The target was a nickel superoxide dismutase from Gammaproteobacteria.

Target sequence: MFKIEKVSAHCDVPCGVYDPGEAQYAALSVIRFMDLINEMSDSNNFNKDDLAKFTRLVQQKEEHSIIAKNAVAVIWGDYFKEPQIEKHPGVHDLVHSIMMDGSKCKQGLHREDGLSLLSKINEFAEMFWATKETETEKKISPYAPNLEVVVPVLKSA

Starting minibinder sequence: HHHHEEEEALKKQVYVAGRLVRHNPDFNADFLFNMLDLILDLIYEEVDPEALAAEAEQLEDELEERERREGHHHEEHRERREERRRRYHH

Predicted starting complex, target first:
């Protein structure tokens, strides 16, 4: 279960736990909500229960767009300091592009914007794991929308 | 009958409709007309919020104007809209 800390509870150095997976999950969720919203729009039977469901899907898409942007912003702002930035000088432009895609996903329903957001967050994840000297690989998410994510190669237990 | 909870739900539904009408011009217009029609029926049946009904009716105006500019006409929706006005004297 994915948890989000409330209000300014960003952990700086003492927390030390940064994982781009939160942003990746949120971006996958945005794409899934877009798919469900667009599927519902073909229905000719639309009652009060459908209205409530549709409304929740749109709200969840907007919330997860915000979660994706915030998750990237936290890592970018708190973890990427001079040593990381010197090794990855493109990170600021990438993060700005992620913020623009996140805003498009919040307001719109175009799946291509969700795919662009996920792709850029995956690139950001590669940069992050490279700063940890951790190899990465591309895997297909085992849940809808079943898209490619960059994951760290974990050590064997 | 809990007017506060139903009114808050309707406000969220009007917000979502506004997002789609104003920022998603290629979204299914027939669906949006049906959605707004249902929202307005619920507003007039379950609550007494003249401001909220006015907001939803403004969204109908915007959607009709957009569709007219694109050469689309929605006669059944227009008839339902006029019928609602007669029923609620607006």
């Amino acid at each position: 279960m994915f948890k989000i800390e409330k209000v300014s509870a960003h952990c700086d150095v003492p927390c030390g736990v940064y994982d781009p997976g939160e942003a990746q999950y949120a971006a996958l969720s945005v794409i899934r909500f877009m798919d469900l919203i667009n599927e519902m729009s073909d229905s000719n039977n639309f009652n009060k229960d459908d209205l409530a469901k549709f409304t929740r899907l749109v709200q969840q898409k907007e919330e997860h767009s915000i979660i994706a942007k915030n998750a990237v912003a936290v890592i970018w702002g708190d973890y990427f300091k001079e040593p990381q930035i010197e090794k990855h000088p493109g990170v600021h432009d990438l993060v700005h592009s992620i913020m623009m895609d996140g805003s498009k996903c919040k307001q719109g329903l175009h799946r291509e914007d969700g795919l662009s957001l996920l792709s850029k967050i995956n690139e950001f994840a590669e940069m992050f794991w490279a700063t940890k000297e951790t190899e990465t690989e591309k895997k297909i998410s085992p849940y809808a929308p079943n898209l490619e994510v960059v994951v760290p190669v974990l050590k064997s237990a | 009958h809990h007017h506060h909870e139903e009114e808050e739900a309707l406000k969220k539904q009007v917000y979502v409709a506004g997002r789609l009408v104003r920022h998603n011009p290629d979204f299914n217009a027939d669906f949006l007309f049906n959605m707004l029609d249902l929202i307005l029926d619920l507003i007039y049946e379950e609550v007494d919020p003249e401001a909220l009904a006015a907001e939803a009716e403004q969204l109908e105006d915007e959607l009709e104007e957009r569709e007219r500019r694109e050469g689309h006409h929605h006669e059944e929706h227009r008839e339902r809209r006029e019928e609602r006005r007669r029923r609620y004297h607006h």

All structures and binding changes described here were predicted computationally rather than observed in experiments.

## Round 1

After mutation of F to I at position 31, M to K at 35 and L to F at 38, the binder likely bound far more loosely. The original side chains had all rested on target F46, with L51 or F54 alongside. The variant could not be placed reliably; a charge in this nonpolar patch was one possible cause.

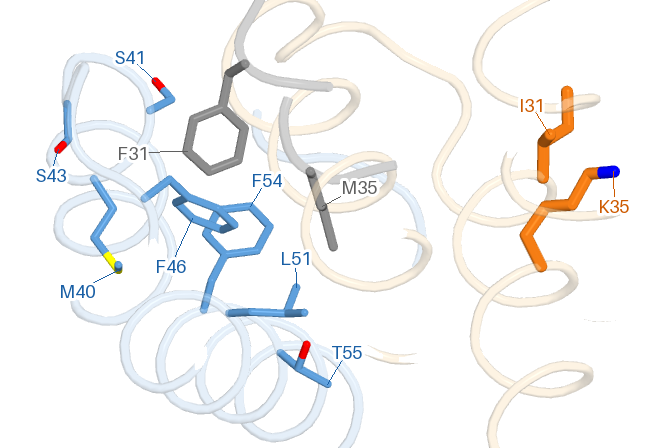
Mutations to K35 and I31, overlaid on the earlier pose near target F46, L51 and F54 (old side chains gray, new orange, target blue). Only one of the repeated predictions is pictured each time, with dashes for its possible hydrogen bonds; the text follows the consensus of the predictions, so the two can differ.

## Round 2

Introducing D to G at position 48 improved predicted binding. Neither version of this loop residue made lasting contact with the target, so the interface offered no direct explanation, although glycine may have eased the loop's geometry. This variant became the parent sequence.

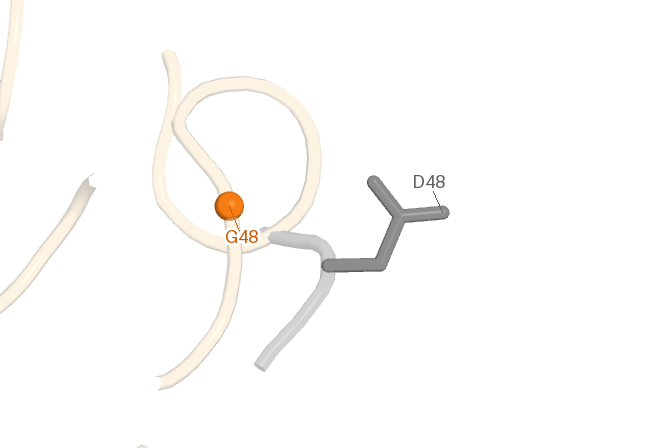
D to G at position 48, with the old binder overlaid on the new pose and no target residue nearby.

## Round 3

Mutating N to W at position 24, F to Y at 31 and L to A at 38 produced much looser predicted binding than the parent sequence. Binder Y31 kept its predecessor's partners, but W24 lost the hydrogen bonds to the backbone of target Q107 and L109, and A38 scarcely reached target F46 and L51. Either loss could have mattered.

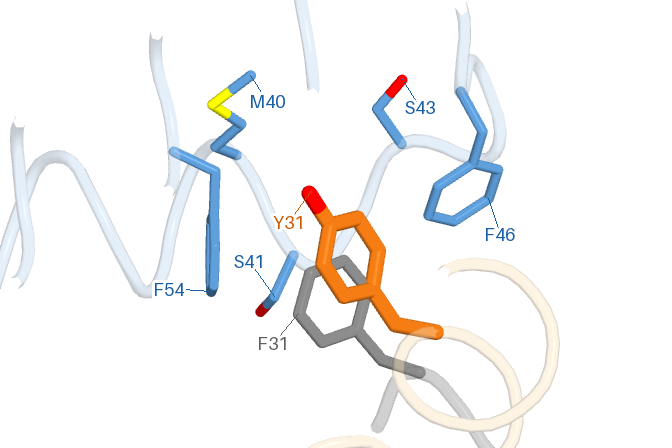
F to Y at position 31, beside target S41, F46 and F54.

## Round 4

The form carrying N to A at position 24, F to E at 27 and F to K at 31 was predicted to grip far less tightly. No dependable complex emerged. Removing the hydrogen-bonding amide, or substituting charges for rings that had covered target F46, F54 and L109, may have been responsible.

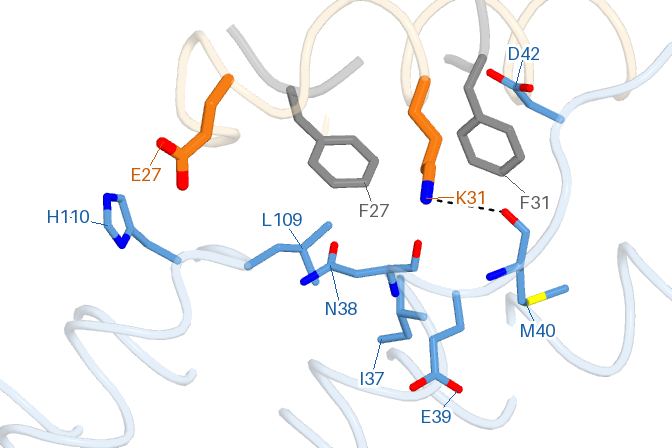
Mutations to K31 and E27, with target M40, D42 and L109.

## Round 5

When K to A at position 12, Q to N at 13 and P to L at 49 were applied, modelled binding strengthened. The shorter amide of N13 stayed against target L51 and gained a hydrogen bond to T55, while A12 largely withdrew from target Q59 and L49 remained outside the interface. Binder Y15 also recovered a hydrogen bond to target E62. These bonds plausibly helped, and all three mutations were carried forward.

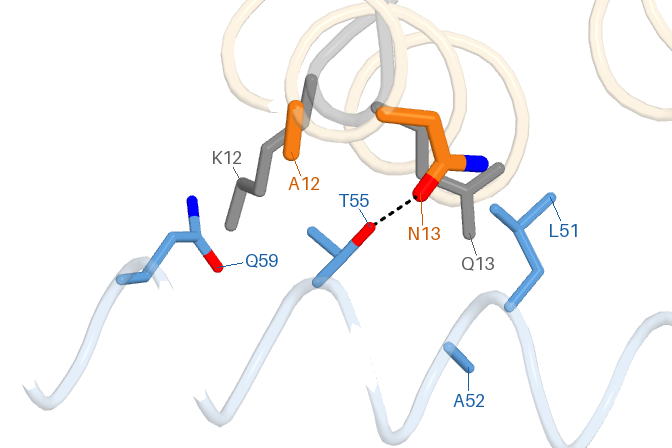
Mutations to N13 and A12, beside target L51, T55 and Q59.

## Round 6

After mutation of F to I at position 31, the binder likely bound as before. Isoleucine exchanged target F46 and F54 for S43 and N44 while retaining S41, suggesting that the ring was dispensable. The parent sequence was kept.

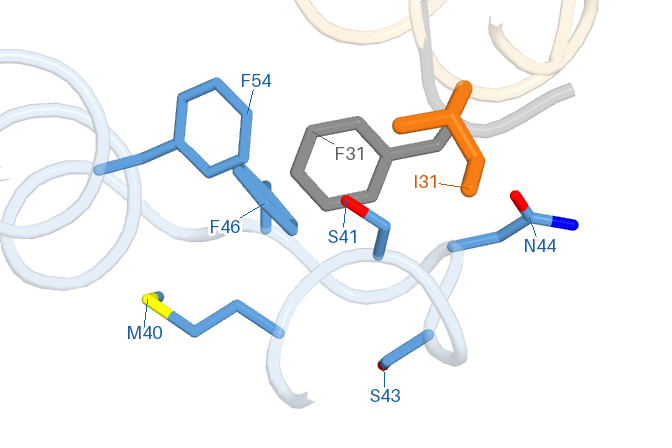
F to I at position 31, among target S41, S43, N44 and F46.

## Round 7

Introducing E to L at position 7, A to R at 12 and N to Q at 13 brought a steep decline in predicted binding. Binder L7 had no steady partner, and R12 lay against target Q59. Binder Q13 still touched target T55 but formed no hydrogen bond, perhaps because its extra methylene displaced the amide.

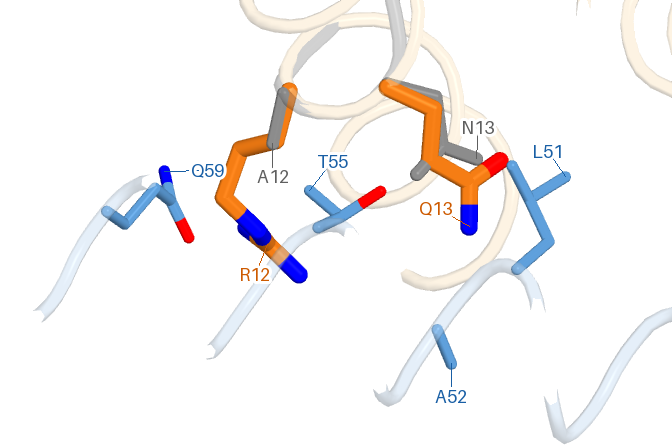
Mutations to Q13 and R12, beside target L51, T55 and Q59.

## Round 8

Relative to the parent sequence, N to S at position 13, F to Q at 31 and L to M at 38 produced far looser computed binding. The replaced residues had hydrogen-bonded to target T55 and covered F46, L51 and F54. The variant's placement was too uncertain to show which interactions survived.

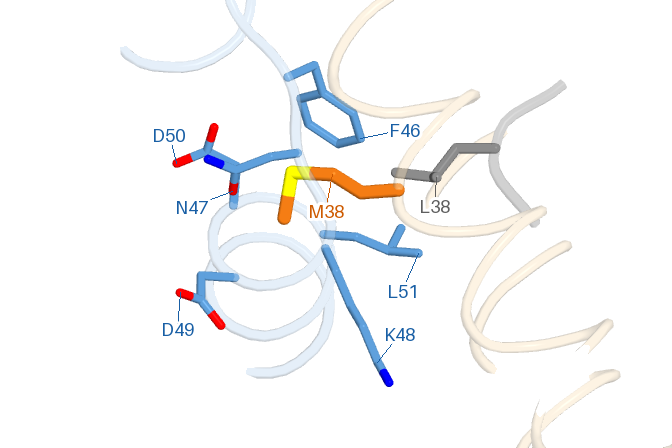
L to M at position 38, overlaid on the earlier pose near target F46, N47 and L51.

## Round 9

The form with N to E at position 13, G to D at 48 and Y to R at 88 was expected to grip much less tightly. Binder E13 lay against target L51 and T55 without the hydrogen bond. The other two positions made no stable contact, although undoing the glycine from round 2 may also have been costly.

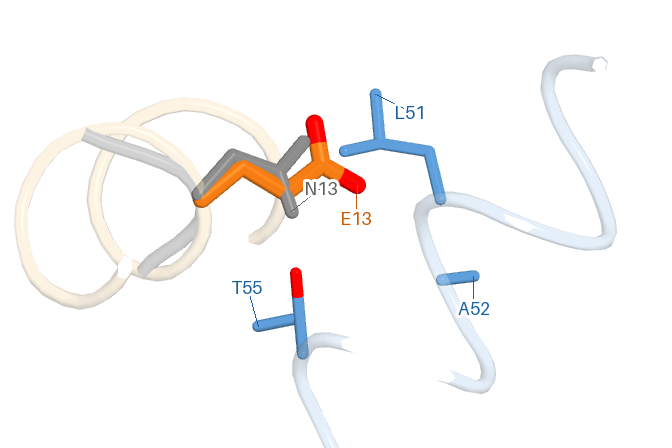
N to E at position 13, beside target L51, A52 and T55.

## Round 10

When Y to H at position 15, V to Y at 16 and L to V at 20 were applied, predicted binding weakened. Binder H15 lost the tyrosine's hold on target E62, and the bulky Y16 left target F54 and reached Q59 and E62. Binder V20 kept the leucine's partners and added target V58, making the first two mutations the likelier causes.

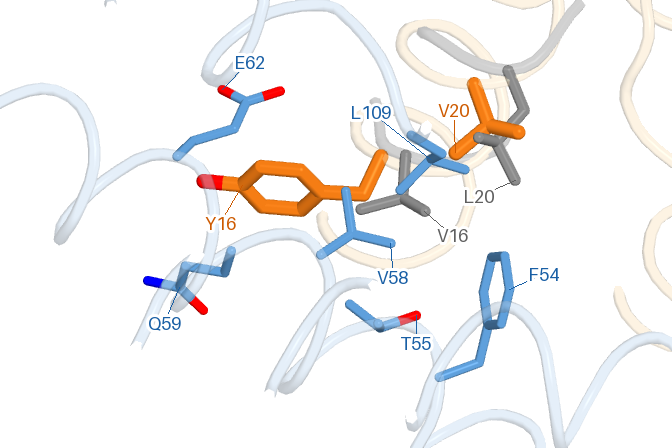
Mutations to Y16 and V20, with target F54, V58, E62 and L109.

## Round 11

After mutation of N to Y at position 13, V to F at 16 and N to F at 24, the binder likely bound far more loosely. All three rings touched the target, but the asparagines' hydrogen bonds disappeared and position 16 no longer met target F54. Aromatic bulk apparently could not replace those interactions.

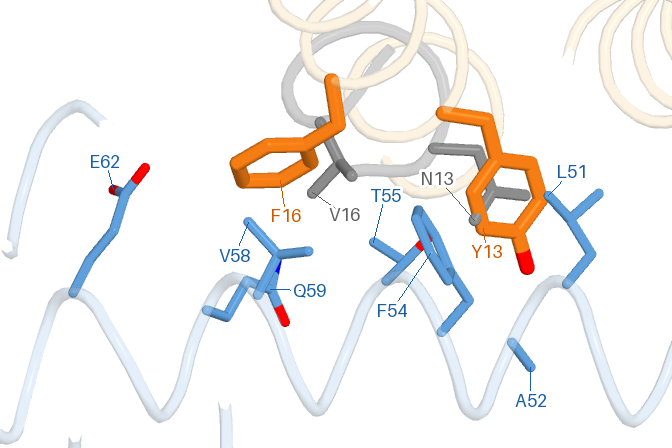
Mutations to F16 and Y13, beside target L51, T55 and V58.

## Round 12

Introducing N to F at position 13, N to H at 24 and F to Y at 31 sharply reduced predicted binding. Binder H24 preserved the backbone hydrogen bond to target L109 but not Q107, and F13 could offer none to target T55. Since Y31 retained the earlier packing, the missing bonds seemed the more probable explanation.

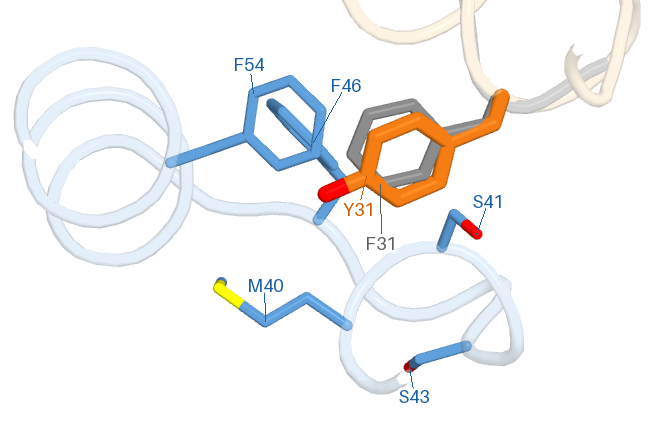
F to Y at position 31, near target S41, S43, F46 and F54.

## Round 13

Mutating Y to W at position 15 produced computed binding roughly equivalent to that of the parent sequence, which was retained. Tryptophan leaned on target E62 without the tyrosine's hydrogen bond, and binder E46 regained a salt bridge to target K48. A large ring may therefore have sufficed here.

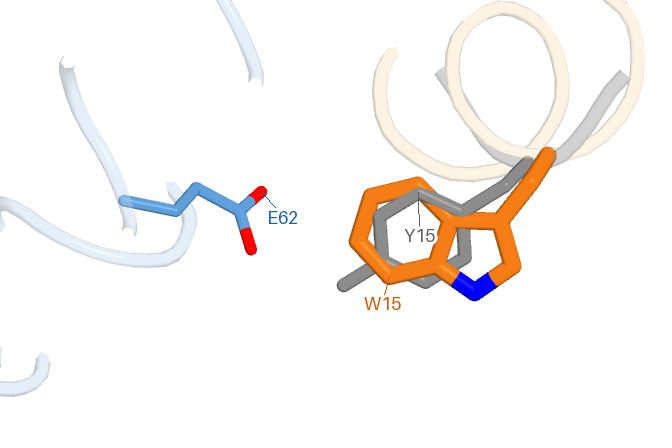
Y to W at position 15, beside target E62.

## Round 14

The form carrying F to L at position 31, E to L at 60 and E to R at 70 was predicted to grip more tightly. Binder L31 kept target S41 and F46 and traded F54 for N45, while binder N28 and N34 gained hydrogen bonds to the backbone of target S43 and N44, respectively. The smaller side chain may have let this target loop settle closer, although positions 60 and 70 could have acted indirectly from outside the interface. All three mutations entered the parent sequence.

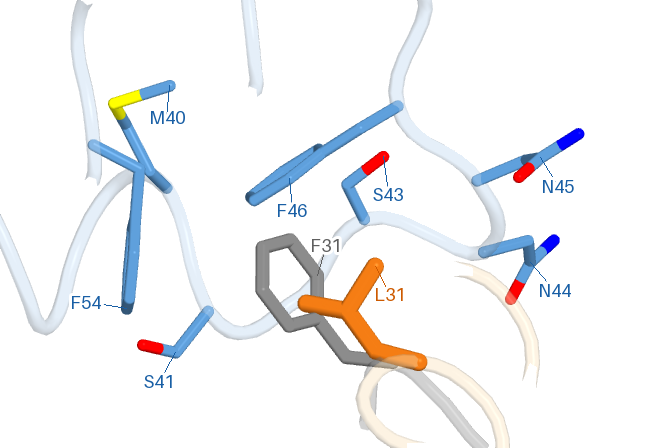
F to L at position 31, among target S41, N45 and F46.

## Round 15

When L to D at position 38 was applied, modelled binding persisted essentially unchanged. Leucine had rested on target N47 and L51, whereas aspartate only grazed F46. New contacts from binder D30 and N34 to target N44 and N45 may have compensated. The mutation was not adopted.

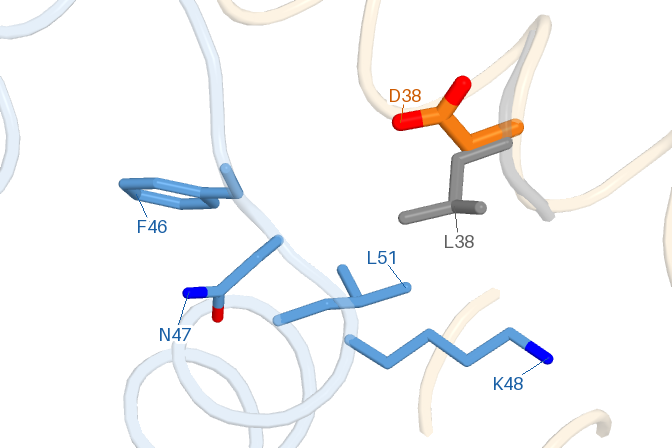
L to D at position 38, near target F46, N47 and L51.

## Round 16

After mutation of R to E at position 19, H to I at 23 and N to A at 28, the binder likely bound far more loosely. Previously, R19 had formed a salt bridge with target E62, H23 had touched target Q107, and N28 had hydrogen-bonded to the backbone of target S41 and S43. Repulsion from E62 was plausible, but no reliable structure was available to support it.

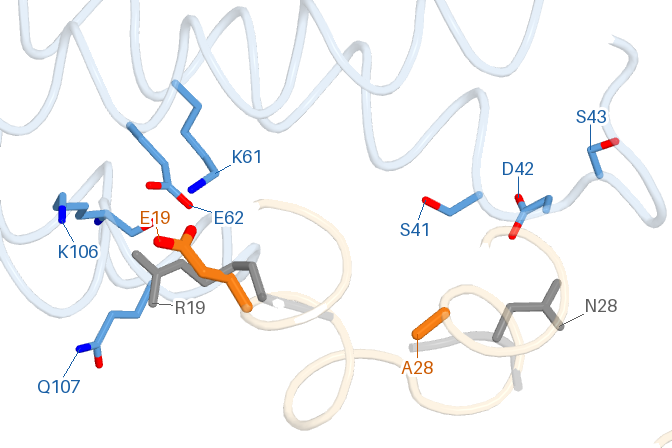
Mutations to E19 and A28, overlaid on the earlier pose near target S41, S43 and E62.

## Round 17

Introducing F to T at position 27 gave no appreciable shift in predicted binding. The ring had spanned target S41, F54 and L109, whereas threonine merely brushed L109. Binder L20 regained contact with that target leucine, possibly offsetting the loss. The parent sequence stood.

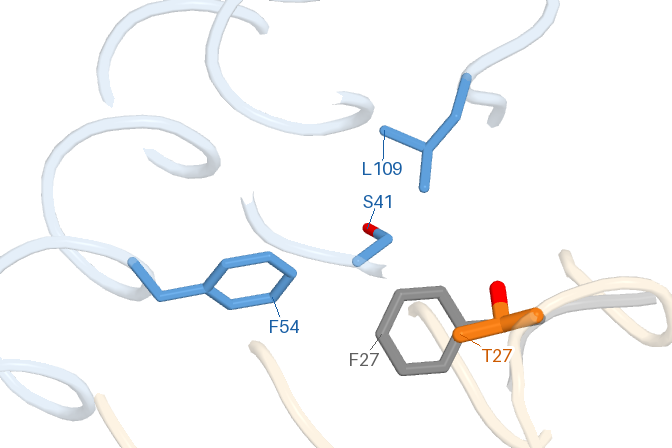
F to T at position 27, beside target S41, F54 and L109.

## Round 18

Compared with the parent sequence, Y to K at position 15, L to I at 20 and N to F at 24 produced much looser predicted binding. Binder I20 still met target F54, but K15 did not engage target E62 despite its opposite charge. Binder F24 lay on target L109 and H110 without the asparagine's backbone hydrogen bonds, a loss that probably contributed.

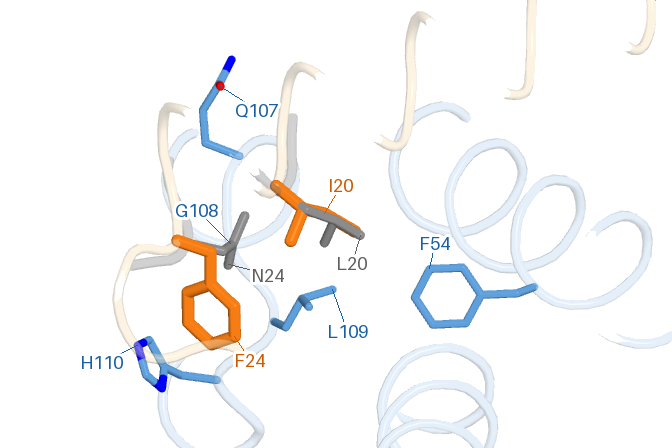
Mutations to F24 and I20, with target F54, Q107, L109 and H110.

## The resulting design

The best design arose in round 14, retained the mutations of rounds 2 and 5, and was predicted to bind far better than the starting binder.

Final sequence: HHHHEEEEALKANVYVAGRLVRHNPDFNADLLFNMLDLILDLIYEEVGLEALAAEAEQLLDELEERERRRGHHHEEHRERREERRRRYHH

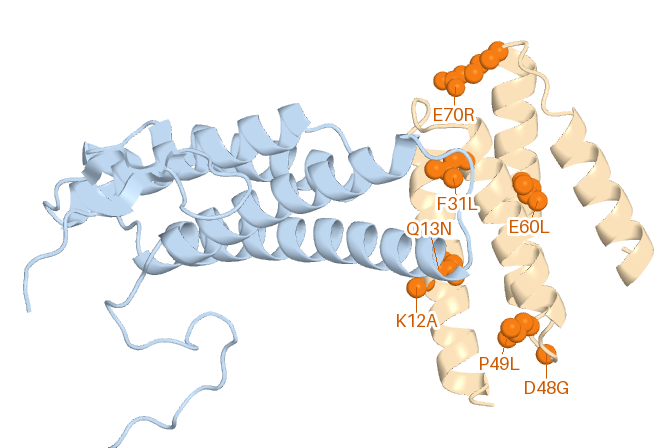
The final complex, with the target pale blue, the binder pale orange and side chains differing from the start as orange spheres.

Overall, the predictions favored a nonpolar centre bordered by well-placed hydrogen bonds. Binder V16, L20, L31, M35 and I39 covered the patch formed by target F46, L51, F54 and V58. Around it, binder N13 bonded to target T55, while binder N24, N28 and N34 engaged the backbone of two target loops. Target E62 was met by arginine at binder position 19 and a large aromatic residue at 15. Away from the interface, glycine at 48 was the only mutation predicted to help on its own.

Individually, isoleucine at binder position 31, threonine at 27 and aspartate at 38 were tolerated. The predictions argued against replacing N13 or N24, enlarging V16, reversing the charge at 19, or placing lysine at 31 or 35, although each caution rested on mutations made in combination.